The target was an unannotated protein from an Actinomycetota bacterium, possibly a single domain of it.

Target sequence: MRFGCDGRDAATIYFDLHQRTLRHELYFLPAPEDQARKAELAIWVLQRNHDLYGTRFSMGPEGDIYLTGRLALEHLTVGELDRIIGVLYEVVERWFGAAVKIAYGPRT

Starting nanobody (both chains numbered sequentially): QVQLQESGGGLVQAGGSLRLSCAASGNISNIVKSGWYRQAPGKEREFVAGILSFGVIDYADSVKGRFTISRDNAKNTVYLQMNSLKPEDTAVYYCAVKGLTYTVGIRPQRYWGQGTQVTVSS

Backbone model:
């Protein structure tokens, strides 16, 4: 599933059906090359996770940032799927620009 | 499947200029980052310059003000203009692209070119 957001290309939500869960994953932001910026970004996304519901920021092996989550299939409804999609859209719209500034923004 | 072709390397005297090109072709749909890395003999590969799909540009401190990265989306090509070259810029320069393929898979993969030699004589 794809949607457009200000300041970036369209975002794609990937859903993966497992035996007892529906998993989602969205590629959020490439890791910066600077290690200090990578660390700052990691702390910042962890702080955002404190208040997130239904998804969370996670970091892949190379430091790239994703939004991921899981839902038990026994709780899956059209309403819950719509809610997950809505949360993902809102998080990207709300936080992508700030994450870019941390990772790649000017320091002067 | 994904092929990166570098060109533009060569021998140049200190203070000179070179322009590197990297054309991407094959089965890649969403390029999220393109860039240049370099590796001198006996050293680890290091980042030189990068350009993100949404237009943000990043440079290593050692090349800021001397090198300029740009891209032509119509040709799927990224460029590195290297000015005021120094002997310490001597290295094999690698183009790298991070992107998605058309297959099911949501994690961008990094692809490398074969490299082009840049030699700066004193």

All structures and effects on binding described here were predicted by computer, not measured at the bench.

## Round 1: D58G and K98R

The D58G and K98R variant was predicted to leave the binder far less able to bind the target. The binder's D58, in CDR2, had only grazed the target's E33 and Y104, while K98, in CDR3, had formed salt bridges with the target's E62 and D64. The variant could not be placed on the target with confidence. Arginine kept the positive charge in a bulkier form, but this round could not separate its effect from the glycine's.

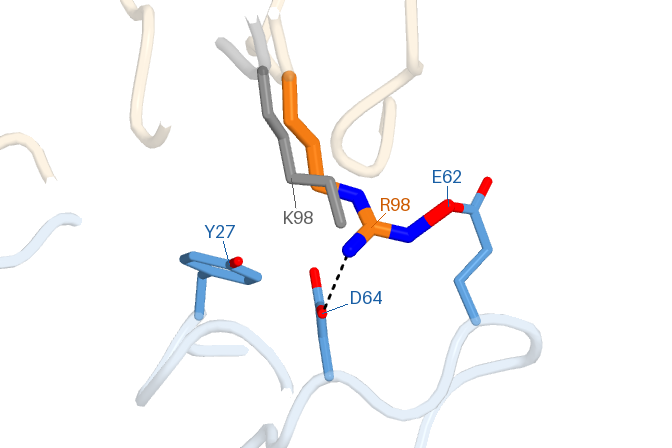
The binder's K98R edit, with the old side chain in gray, the new one in orange and target residues Y27, E62 and D64 in blue. Throughout, dashed lines are the polar contacts of just the one model drawn; the text follows the consensus of the predictions, so the two can differ.

## Round 2: K33Y

With K33Y swapped in, the nanobody ended up a much weaker binder in the prediction. Its K33, in CDR1, had made a salt bridge with the target's E33, and with tyrosine there no reliable complex emerged. A neutral ring cannot balance a carboxylate's charge, which suggested that this pairing helped anchor the binder.

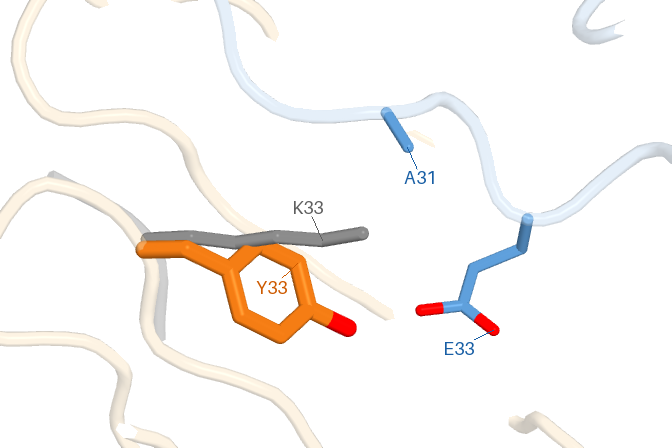
K33Y beside target residues A31 and E33.

## Round 3: V32G

Swapping in V32G left a far weaker predicted binder. Valine at this CDR1 position had rested against the target's Y27, and without it the binding arrangement became uncertain. Glycine offers no side chain to cover an aromatic ring, and it may also have made the loop floppier.

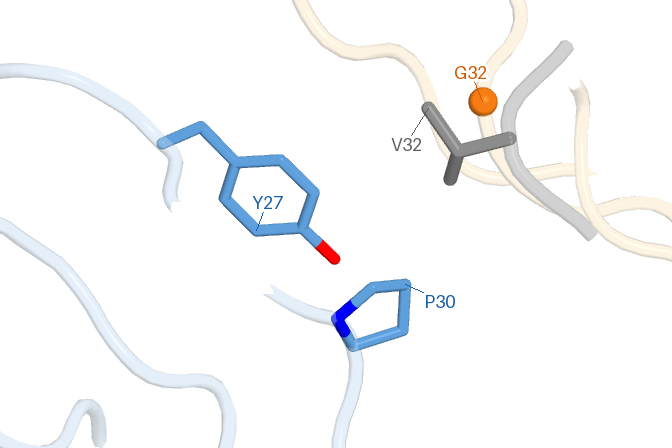
V32G beside target residues Y27 and P30.

## Round 4: F54D

The binder was altered by F54D, and its modelled grip loosened sharply. In CDR2, F54 had packed against the target's L29, F96 and V100, whereas aspartate merely brushed G7, F96 and V100. The binder's V56 picked up contact with the target's V100, but its I106 lost packing against the target's E25. A small, charged group was probably a poor match for this hydrophobic patch, where it would give up water for little in return.

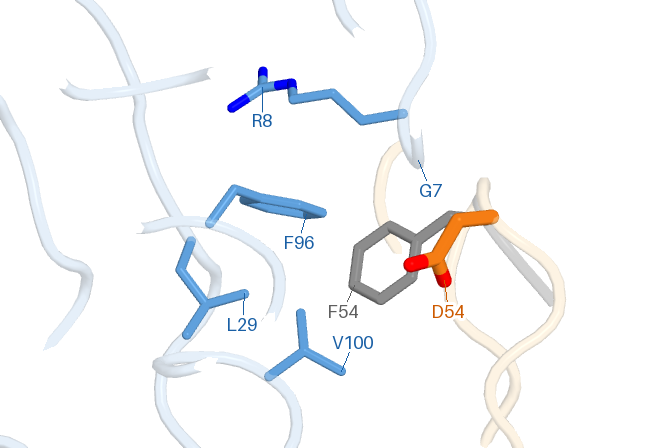
F54D with target residues G7, R8, L29, F96 and V100.

## Round 5: D58G

For the D58G variant, predicted affinity declined. The aspartate's faint contact with the target's E33 and Y104 gave way to no consistent contact at all. So small a change hardly explained the loss, though glycine may have unsettled CDR2. The drop was milder than in round 1, implying that K98R had added to the damage there.

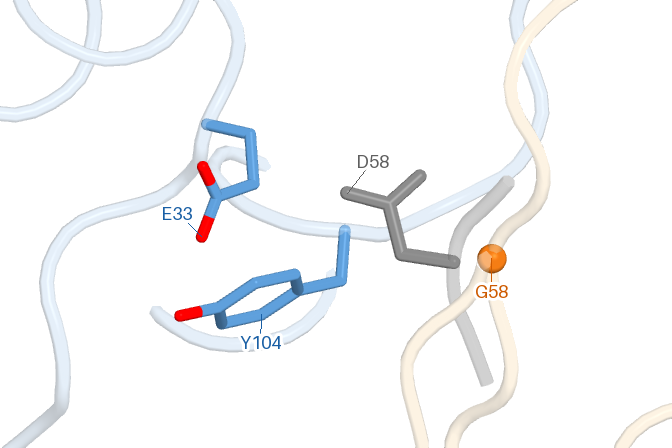
D58G near target residues E33 and Y104.

## Round 6: S53I

The S53I variant was expected to be much less able to bind. The binder's S53, in CDR2, had made a hydrogen bond to the target's D9, and the isoleucine version yielded no trustworthy placement. Removing the hydroxyl and pushing a branched hydrocarbon toward a carboxylate could both have been costly.

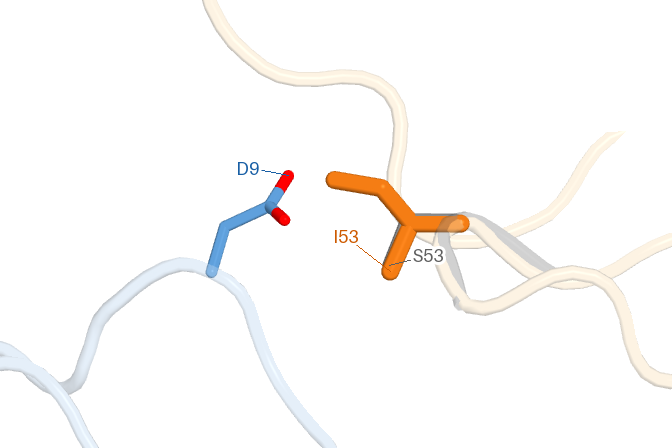
S53I beside target residue D9.

## Round 7: K98H

With K98H in place, the binder came out weaker in the prediction. Lysine's salt bridges to the target's E62 and D64 were reduced to a hydrogen bond with D64. Histidine is shorter and mostly uncharged at neutral pH. Taken with round 1, this suggested that the acidic site preferred lysine's particular combination of charge, reach and slenderness.

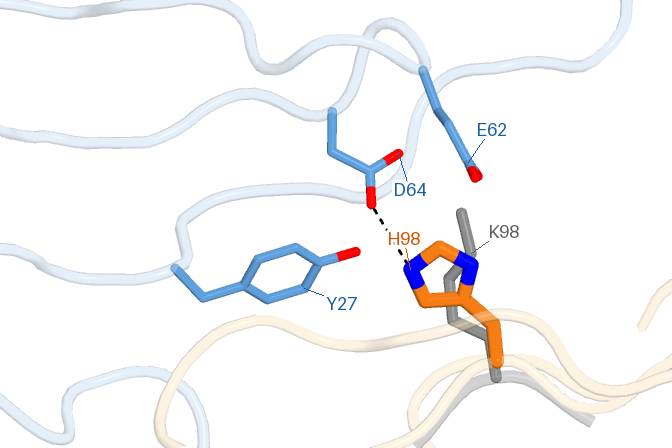
K98H with target residues Y27, E62 and D64.

## Round 8: R110N

Swapping in R110N left about as good a predicted binder as the current lead. In CDR3, the arginine's salt bridge with the target's E62 became a hydrogen bond from asparagine, and the binder's F54 gained packing against the target's P30. A neutral polar contact apparently sufficed here, unlike at position 98. The edit was not kept, so the starting design remained the current lead.

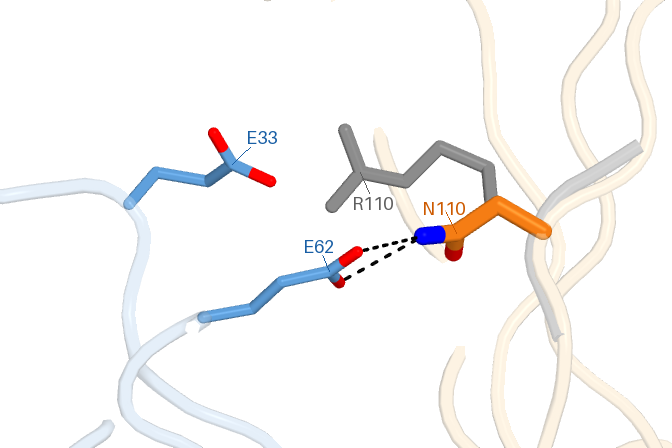
R110N near target residues E33 and E62.

## Round 9: F54I and V104G

The binder was altered by F54I and V104G, and its computed grip tightened. Where phenylalanine had packed on the target's L29, F96 and V100, isoleucine lay against R8 and F96. The binder's position 104, in CDR3, made no lasting contact as either valine or glycine.

Elsewhere, the binder's K33 gained packing on the target's P30 and a hydrogen bond to the A31 backbone, and its K98 nestled against the target's D64. A smaller hydrophobic residue or a more flexible CDR3 may have let the binder settle more closely, but neither edit was tested alone. Both were carried forward into the current lead.

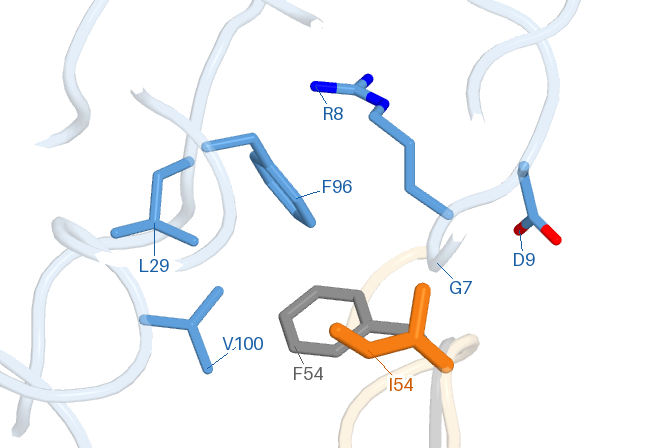
F54I with target residues G7, R8, D9, L29, F96 and V100.

## Round 10: N30R and R110N

For the N30R and R110N variant, modelled affinity declined. In CDR1, N30 had lightly touched the target's R2, while arginine made a hydrogen bond to the A10 backbone but came close to the positively charged R8. The binder's R110, which in the current lead paired with the target's E33, gave way to an asparagine hydrogen-bonded to E62.

The binder's V32 gained packing on the target's P30, but its K33 lost the recently acquired contacts with P30 and A31. Charge repulsion was a plausible cause, although R110N could not be cleared, since its earlier neutral result came from a design in which R110 had a different partner.

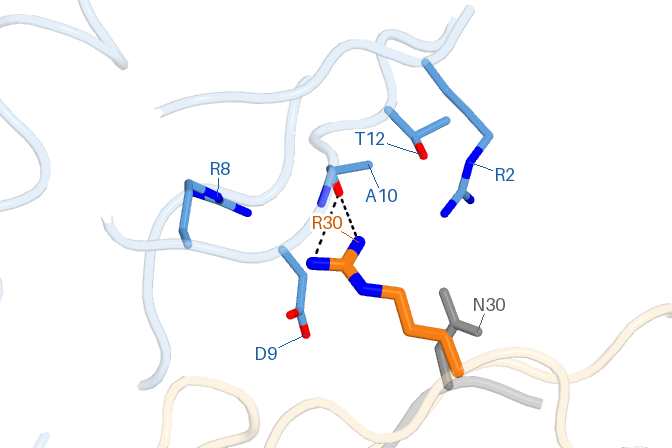
N30R with target residues R2, R8, D9, A10 and T12.

## Round 11: L52S and I54L

The L52S and I54L variant was predicted to be far less able to bind. In CDR2, L52 had packed against the target's P30 and Y104, and I54 against R8 and F96. After the edits, no dependable complex was found. Serine probably left the proline and tyrosine rings without hydrophobic cover, but the change at 54 may have contributed too.

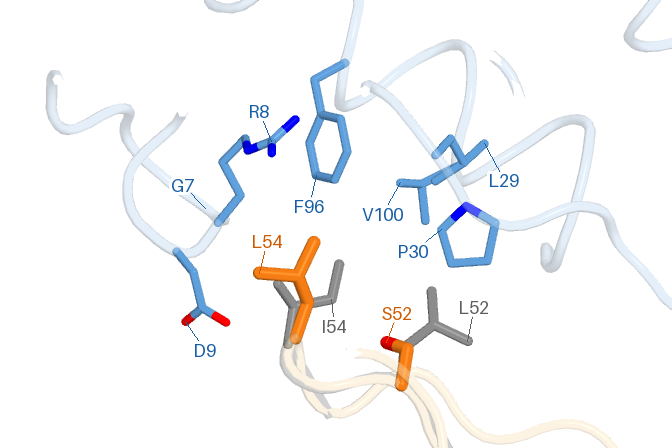
I54L and L52S, laid onto the earlier design's pose, with target residues G7, R8, D9, L29, P30, F96 and V100.

## Round 12: I54L and R110H

With I54L and R110H swapped in, the nanobody ended up a much weaker predicted binder. Leucine kept isoleucine's packing on the target's R8 and F96 and added G7, while histidine traded arginine's salt bridge with the target's E33 for a hydrogen bond to E62. The binder's K33 lost its bond to the target's A31 backbone, and its K98 no longer packed on D64.

Leucine branches farther from the backbone than isoleucine and may have shifted the fit. It had now appeared in two large losses, though never by itself.

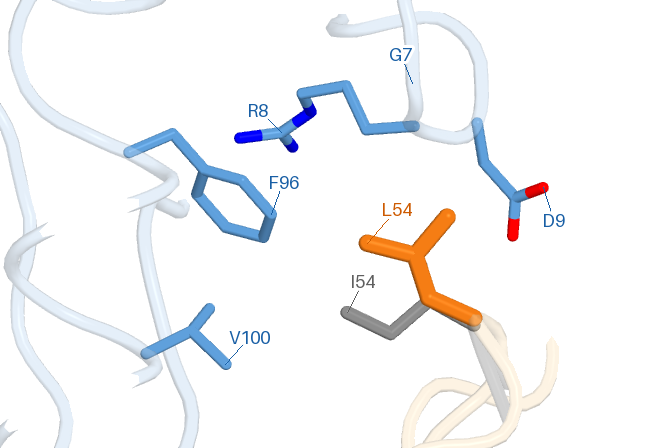
I54L with target residues G7, R8, D9, F96 and V100.

## Round 13: V32T

Swapping in V32T left the binder weaker, as modelled. Threonine still packed against the target's Y27, as valine had. The side chains are nearly the same shape, so the likely cost lay in putting a hydroxyl where a methyl group had suited the aromatic surface.

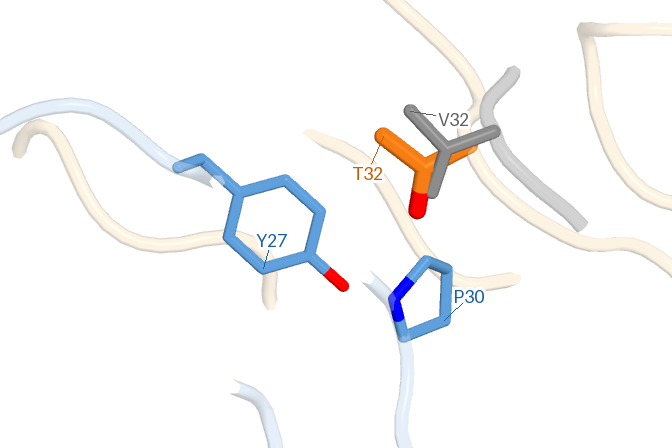
V32T beside target residues Y27 and P30.

## Round 14: V32M and D58M

The binder was altered by V32M and D58M, and its predicted grip loosened. M32 retained valine's packing on the target's Y27, and M58 packed on the target's Y104, which aspartate had only skimmed. However, the binder's S53 lost its hydrogen bond to the target's D9. Either long side chain could have nudged the loops out of place, and the added packing evidently did not compensate.

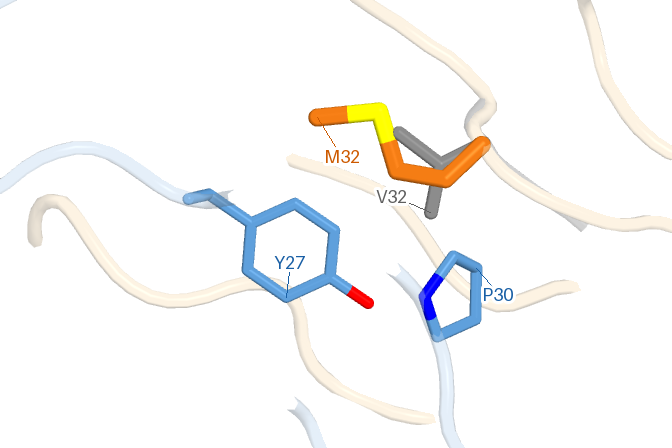
V32M beside target residues Y27 and P30.

## Round 15: I28T

For the I28T variant, predicted affinity improved. Neither residue at this CDR1 position made steady contact with the target, so the effect was presumably indirect, perhaps through loop shape. The binder's V32, L100 and Y102 gained packing on the target's P30, Y27 and R2, respectively. Meanwhile, its I54 lost packing on the target's R8, and its R107 on Y66. I28T was carried forward into the current lead.

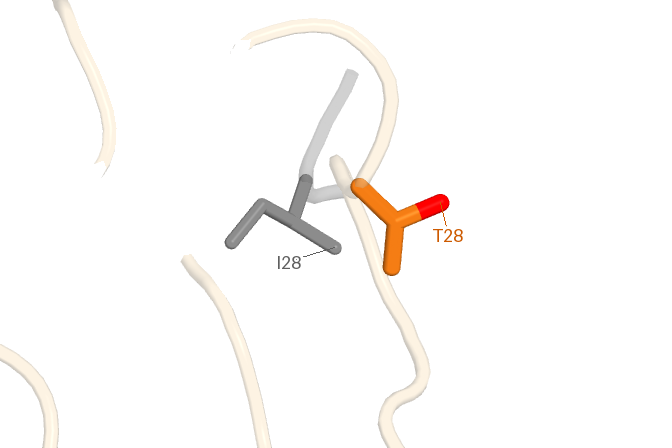
I28T, with no target residue near enough to be drawn.

## Round 16: I57T and T101D

The I57T and T101D variant was expected to be about as able to bind as the current lead. Position 57, in CDR2, grazed the target's Y104 before and after, and position 101, in CDR3, had no regular partner either way. The binder's I54 regained packing on the target's R8, while its Y102 lost packing on R2 and Y14. These peripheral positions seemed to tolerate the more polar side chains, but neither edit was kept.

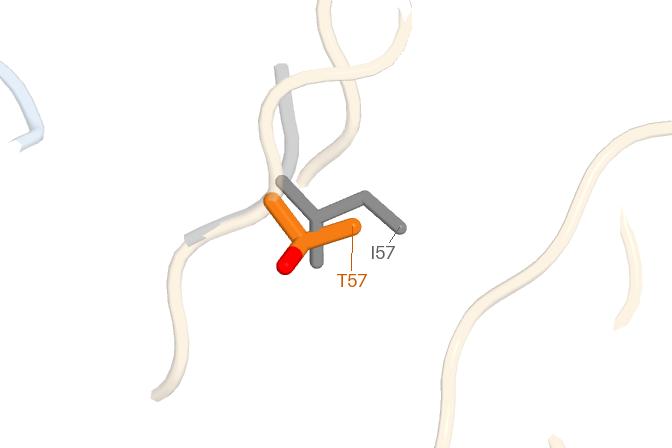
I57T, with no target residue near enough to be drawn.

## What the target wants

The best design overall came from round 15 and carried I28T, F54I and V104G. It was predicted to bind far better than the starting nanobody, with a confidently modelled interface.

Final sequence: QVQLQESGGGLVQAGGSLRLSCAASGNTSNIVKSGWYRQAPGKEREFVAGILSIGVIDYADSVKGRFTISRDNAKNTVYLQMNSLKPEDTAVYYCAVKGLTYTGGIRPQRYWGQGTQVTVSS

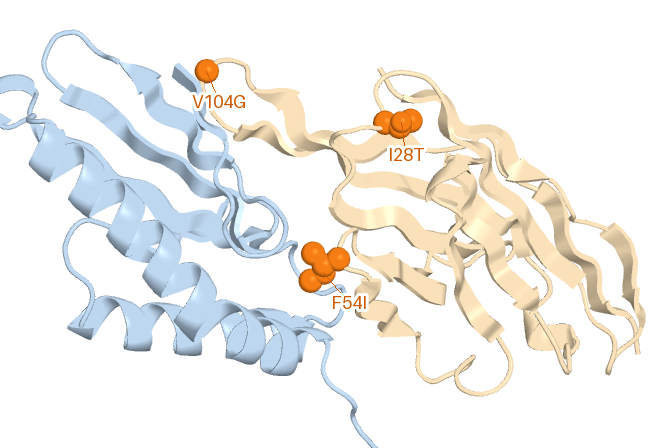
The final complex, with the target in pale blue, the binder in pale orange and the side chains that differ from the start as orange spheres.

The predictions favored lysines facing the target's acidic residues: the binder's K33 against E33, and its K98 between E62 and D64. The binder's Y37, F47 and R110 also gathered around the target's E33, although position 110 had tolerated asparagine in the starting design.

They also favored well-fitted hydrophobic side chains over the target's rings. The binder's V32 covered Y27 and P30, its L52 covered P30 and Y104, and its I54 met F96, with V56 alongside on the target's V100 and Y104. In CDR3, the binder's L100, Y102 and I106 packed across the target's strands, with backbone hydrogen bonds from this loop to the target's R2, Y14 and E25. Those binder residues were never edited, so their preferences remained untested.

The predictions argued against replacing either lysine, putting glycine or threonine at binder position 32, placing a charge like aspartate's at 54, and changing S53 to isoleucine or D58 to glycine. Arginine at 30, serine at 52, leucine at 54 and methionine at 32 or 58 were suspect, but only as parts of paired edits. Finally, both predicted gains involved a position with no steady target contact, so residues that may shape the loops deserved attention alongside those touching the target.